The target is a DUF2190 domain-containing protein from Haloferuviridae, possibly a single domain of it. Its binding site spans strands and loops, mixing acidic side chains, small residues and exposed backbone.

Target sequence: MSTTQGEHTFDTEVLVSGEEIRGYSAASQLTQGEPVGISGDYEVDASASGEGDFIGVALYDVASGEEVAIAGDDCEVRVEVSETITAGEELLPDGVGSFESVGTSAGSNGVAIAQEGAASGELVEAYIYAVQGSEA

Starting minibinder, 79 residues: SDRRRLEEFLERPEIREVIREAAAEFRRENGRPPEDNQLMKAASRKVIARYYAENPGNDLSRGEIFLVIRRNWERIRRQ

In silico complex, binder last:
Amino acid sequence: MSTTQGEHTFDTEVLVSGEEIRGYSAASQLTQGEPVGISGDYEVDASASGEGDFIGVALYDVASGEEVAIAGDDCEVRVEVSETITAGEELLPDGVGSFESVGTSAGSNGVAIAQEGAASGELVEAYIYAVQGSEA
Amino acid sequence: SDRRRLEEFLERPEIREVIREAAAEFRRENGRPPEDNQLMKAASRKVIARYYAENPGNDLSRGEIFLVIRRNWERIRRQ
Repeated sequence: MSTTQGEHTFDTEVLVSGEEIRGYSAASQLTQGEPVGISGDYEVDASASGEGDFIGVALYDVASGEEVAIAGDDCEVRVEVSETITAGEELLPDGVGSFESVGTSAGSNGVAIAQEGAASGELVEAYIYAVQGSEA
Repeated sequence: SDRRRLEEFLERPEIREVIREAAAEFRRENGRPPEDNQLMKAASRKVIARYYAENPGNDLSRGEIFLVIRRNWERIRRQ
């Protein structure tokens, strides 16, 4: 699926819907469906555990130093999960390049809600509703 | 230093066994072998847990350890 954001066009297998898409430099290799946070000037890397630095989801695999499109709030995006997920579960970054259930992390608030079930390692459609600034 | 200690830990031969276990677990849960990036993440979760258990004074976060593993993945995978 080809998507245009400003003057950029990119292919993505994971963006389902949404317009809050911004370009950043990748601080390291990133994979599609991975949660990211800010790591420098217009630069992102894997999000830390929890909701505290999350700004969105990488929309395709990217090498370090290259531009990556990040889907933020109000986007429906297929995200990588690190455990079995049931539809309706709230998700948080797991700190190792994937999402996990709020219940597993013992976190207070999620950043996305799963729209379907999935096994560990799969992509699951999720609605992103909170980026950086969520309650701890 | 904590970074040097982690790098030495990642050189240990038992890391190969941890990667093998992660691959087997992924296959059991998903009915197929992992792609390399999936294996790297699954193995990282196990390596991090083992590192914390053996190094309780460690100041590195899960994310910091993960990024070291990702940066060195090809070398770690093939040792």

All structures and binding outcomes here come from computation rather than experiment. Each variant edits the incumbent, the best binder so far. Residues belong to the binder unless marked as the target's.

## Variant 1

What do A42R in helix 3 and L67K in helix 4 do?

Result: The variant far outperforms the start in silico and becomes the incumbent. R42 hydrogen-bonds to target S120, where alanine had no stable contact. K67 keeps leucine's packing against target D45, and adds packing and a backbone hydrogen bond with target A46. R45 gains a salt bridge to target E100. Positive charge plausibly suits this acidic surface, though neither edit is isolated.

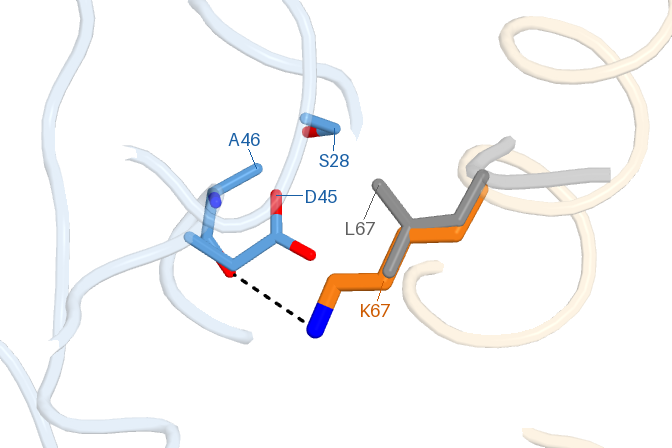
L67K beside target S28, D45 and A46, with the old side chain gray, the new orange and target residues blue. Each close-up shows one of several predicted models, with close polar atoms joined by dashes; a bond that most other predictions lack is treated as absent in the text.

## Variant 2

How does F26Y in helix 2 fare with F66L in helix 4?

Result: It underperforms heavily in silico, and no reliable complex emerges. F26 only grazed the target, whereas F66 rested against target A46, V96 and G97. Leucine may cover that patch poorly, or tyrosine's hydroxyl may disturb the binder's fold.

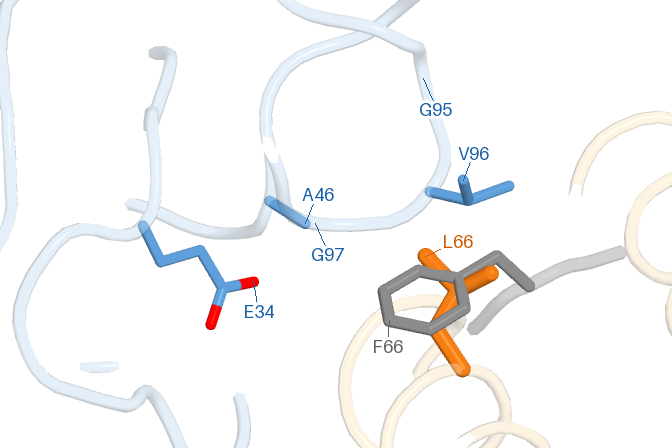
F66L near target A46, V96 and G97.

## Variant 3

What follows from R62K, F66W and R70H, all in helix 4?

Result: In silico, the trio falls far short, underperforming with no dependable placement. R62 hydrogen-bonded to target D94's backbone, while R70 bonded to target Q29's backbone and formed salt bridges with target E34 and D45. Short, mostly neutral histidine probably cannot replace those bridges, and tryptophan may crowd its patch.

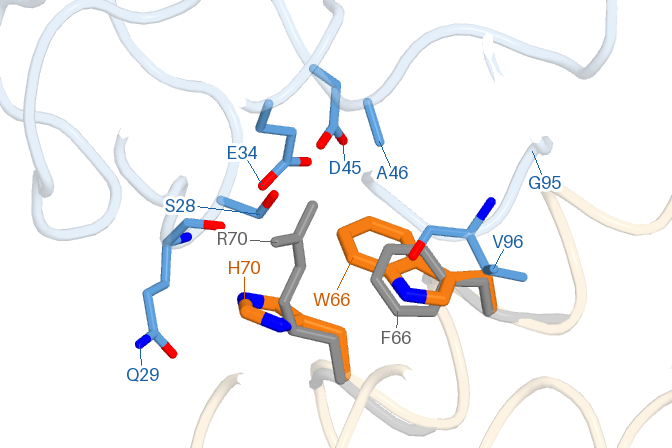
R70H and F66W, overlaid on the incumbent's pose, near target Q29, E34, D45 and V96.

## Variant 4

What about R32E, in a loop, together with R70K?

Result: The pair greatly underperforms in silico. Reversing the charge at 32 removes a salt bridge to target E122 and may repel it. K70 keeps arginine's polar contacts and adds a hydrogen bond to target S28, but stops packing against target Q29. K67 also loses its packing with target A46. Either edit could be responsible.

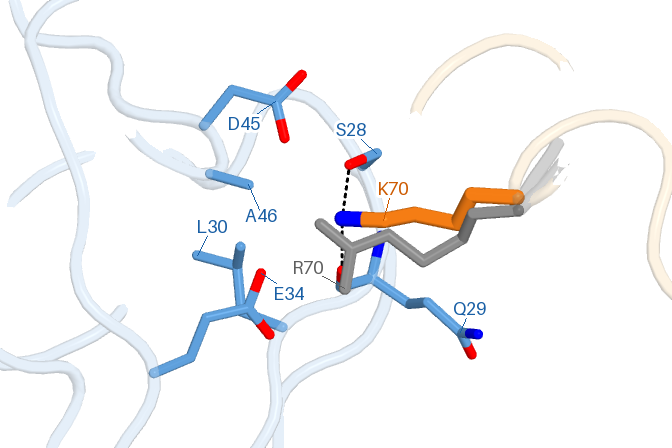
R70K among target S28, Q29, E34 and D45.

## Variant 5

What does F66Y do alone?

Result: Tyrosine underperforms in silico. The ring still meets target A46 and V96 but loses target G97, and R45's bridge to target E100 disappears. The added hydroxyl seems ill-suited to this small nonpolar patch.

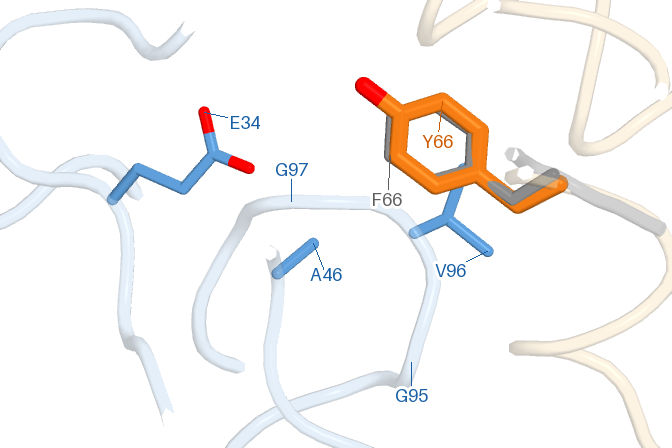
F66Y beside target A46, V96 and G97.

## Variant 6

How do F26Y and R70Y work together?

Result: They underperform by a wide margin in silico, leaving the binder's position uncertain. Tyrosine cannot form R70's salt bridges to target E34 and D45, a likely cost, although F26Y may contribute.

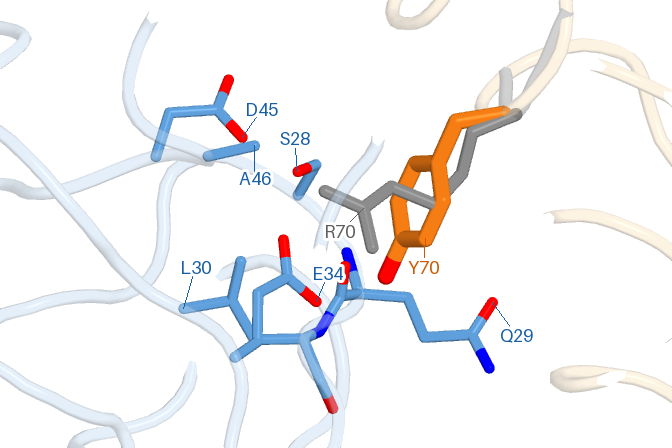
R70Y, overlaid on the incumbent's pose, near target Q29, E34 and D45.

## Variant 7

What happens when R32D joins N37Y and Q38N in helix 3?

Result: This combination underperforms sharply in silico. Y37 keeps asparagine's contact with target T31 and adds packing and hydrogen bonds at target Q29 and E34. However, D32 loses the bridge to target E122, shorter N38 loses the hydrogen bond to target G121's backbone, and F66 leaves target A46 and G97. These losses apparently outweigh the gains.

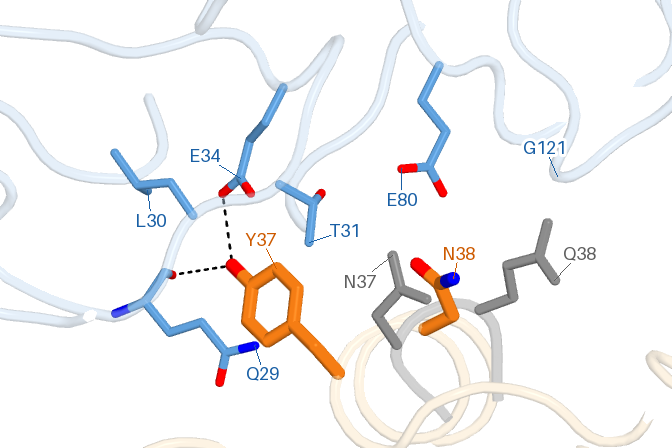
N37Y and Q38N near target Q29, T31, E34 and G121.

## Variant 8

What comes of R32N, K41S and R70N?

Result: The variant severely underperforms in silico and has no trustworthy pose. K41, in helix 3, bridged target E34 and E80 and hydrogen-bonded to target T31 and G97. Serine lacks its reach and charge. Every edit here removes a partner for target acids, which probably explains the outcome.

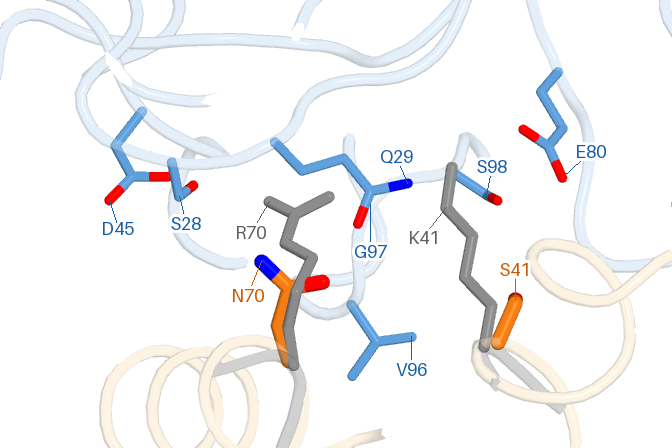
K41S and R70N, overlaid on the incumbent's pose, near target Q29, D45, E80 and G97.

## Variant 9

How does E29W in helix 2 fare alone?

Result: In silico it underperforms drastically, without a reliable placement. E29 only brushed target S120, so lost contacts do not explain this. The bulky ring may interfere with docking or folding.

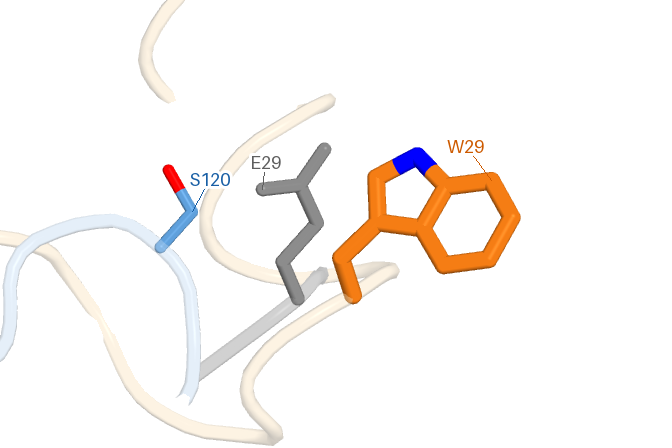
E29W beside target S120.

## Variant 10

What do F26Y, N30F and N37H do together?

Result: They greatly underperform the incumbent in silico, and the complex is unresolved. N30, in helix 2, hydrogen-bonded to target S120's backbone, which phenylalanine's side chain cannot do, while N37 lay against target T31. The three effects cannot be separated.

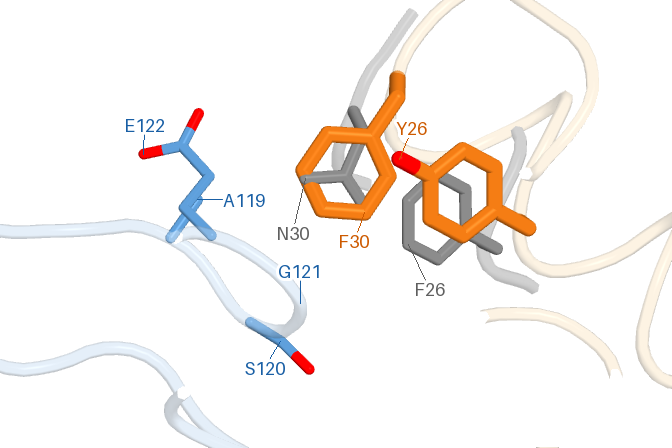
N30F and F26Y near target A119, S120, G121 and E122.

## Variant 11

What about R42N, F66H and R70K?

Result: The set underperforms in silico. N42 drops the hydrogen bond to target S120, H66 retains only target V96, and K70 again trades packing at target Q29 for a bond to target S28. As with F66Y, poorer coverage by a more polar ring is a plausible cause.

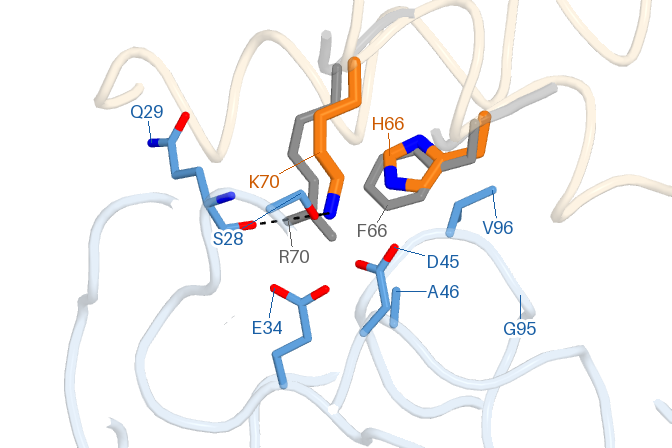
R70K and F66H near target S28, Q29, E34 and V96.

## Variant 12

What follows from V18I in helix 2, R42A in helix 3 and E64D in helix 4?

Result: The variant outperforms the incumbent in silico, and all three edits carry forward. Positions 18 and 64 make no lasting target contact before or after. A42 gives up the bond to target S120, and R45 loses its bridge to target E100. Contacts do not explain the gain, but R42 appears dispensable, hinting that L67K mattered more in variant 1.

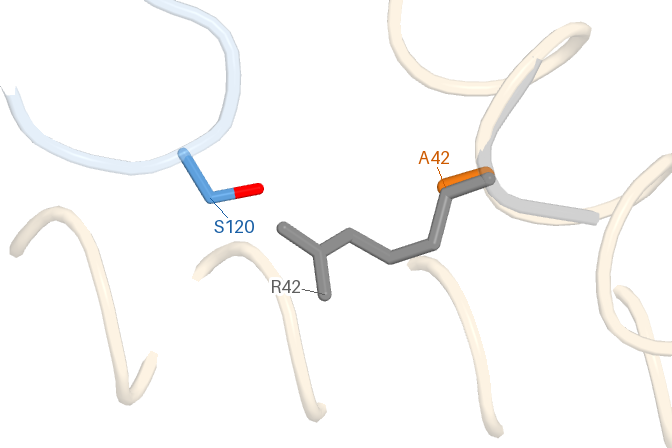
R42A beside target S120.

## Variant 13

How do N30S and K67Y fare?

Result: Together they underperform steeply in silico. Shorter S30 loses the backbone hydrogen bond to target S120. Y67 merely skims target S28 and D45, where lysine packed against target D45 and A46, and R70's bridge to target D45 breaks. Both ends of the interface seem to loosen.

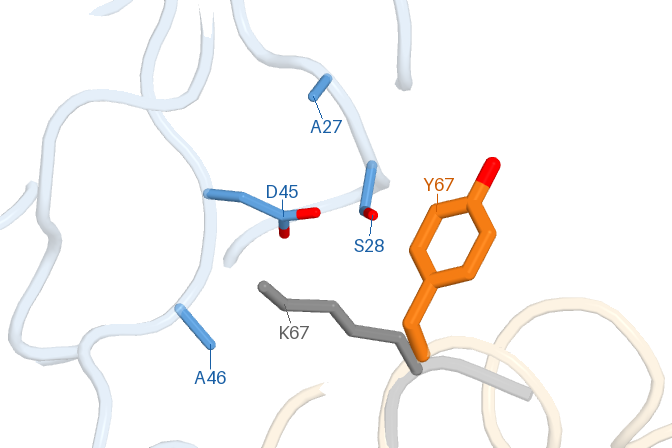
K67Y near target S28, D45 and A46.

## Variant 14

What does G63D in helix 4 do alone?

Result: Aspartate outperforms glycine in silico, making this the new incumbent. G63 hardly met target G95, whereas D63 packs against target A48 and G95 and forms a backbone-to-backbone hydrogen bond with the latter. With no new salt bridge, the benefit may come from filling space and settling the backbone.

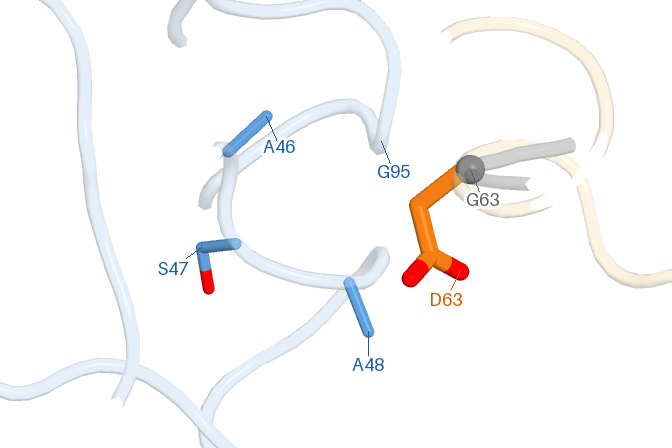
G63D beside target A48 and G95.

## Variant 15

What comes of E29D, R45E and R62M?

Result: These edits strongly underperform in silico, yielding no credible pose. R45, in helix 3, packed against target S82 and V96 and bridged target D94, which glutamate would probably repel. Methionine also lacks R62's hydrogen-bonding side chain, and E29D's share is unknown.

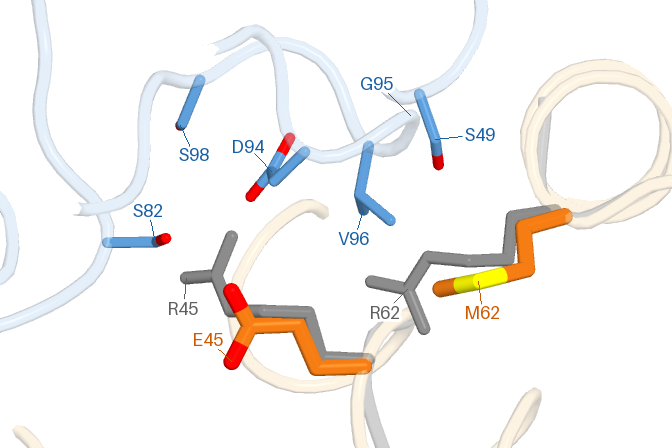
R45E and R62M, overlaid on the incumbent's pose, near target S82, D94 and V96.

## Variant 16

How does R62N fare by itself?

Result: It roughly matches the incumbent in silico and is not kept. N62 preserves the hydrogen bond to target D94's backbone, adds one to target S49 and packs against target G95, while D63 loses its backbone bond. These changes may cancel, and positive charge appears unnecessary here.

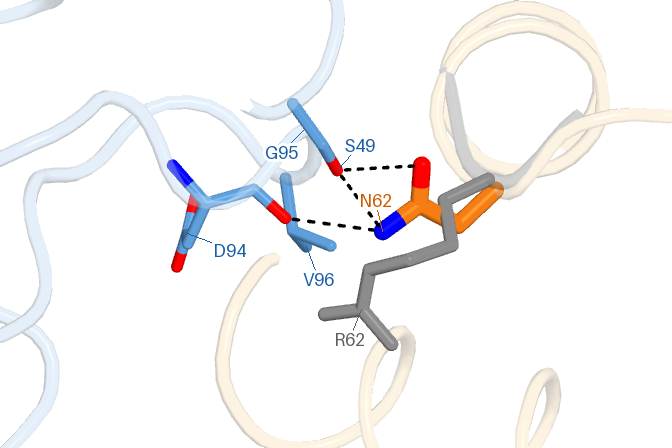
R62N near target S49, D94 and G95.

## What the target wants

The best design is variant 14, carrying V18I, G63D, E64D and L67K. It far outperforms the start in silico, with a confidently predicted interface.

Final sequence: SDRRRLEEFLERPEIREIIREAAAEFRRENGRPPEDNQLMKAASRKVIARYYAENPGNDLSRDDIFKVIRRNWERIRRQ

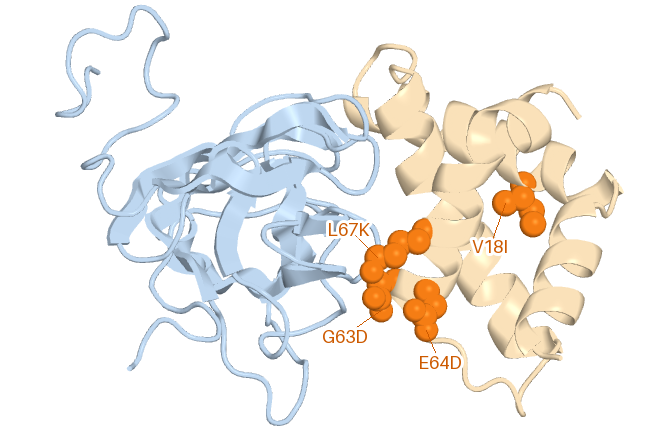
The final complex, with the target pale blue, the binder pale orange and side chains that differ from the start as orange spheres.

The predictions favor long, positive side chains facing the target's acids: K41 at target E34 and E80, R45 at target D94, K67 beside target D45, and R70 at target E34 and D45. They favor phenylalanine at 66 against target A46, V96 and G97, and aspartate at 63 against target A48 and G95. Polar N30, Q38 and either arginine or asparagine at 62 supply hydrogen bonds to the target's backbone.

Single edits argue against tyrosine at 66 and tryptophan at 29. Less directly, combined edits argue against acids at 32 or 45, replacing N30 or Q38, and removing the positive charge at 41, 67 or 70.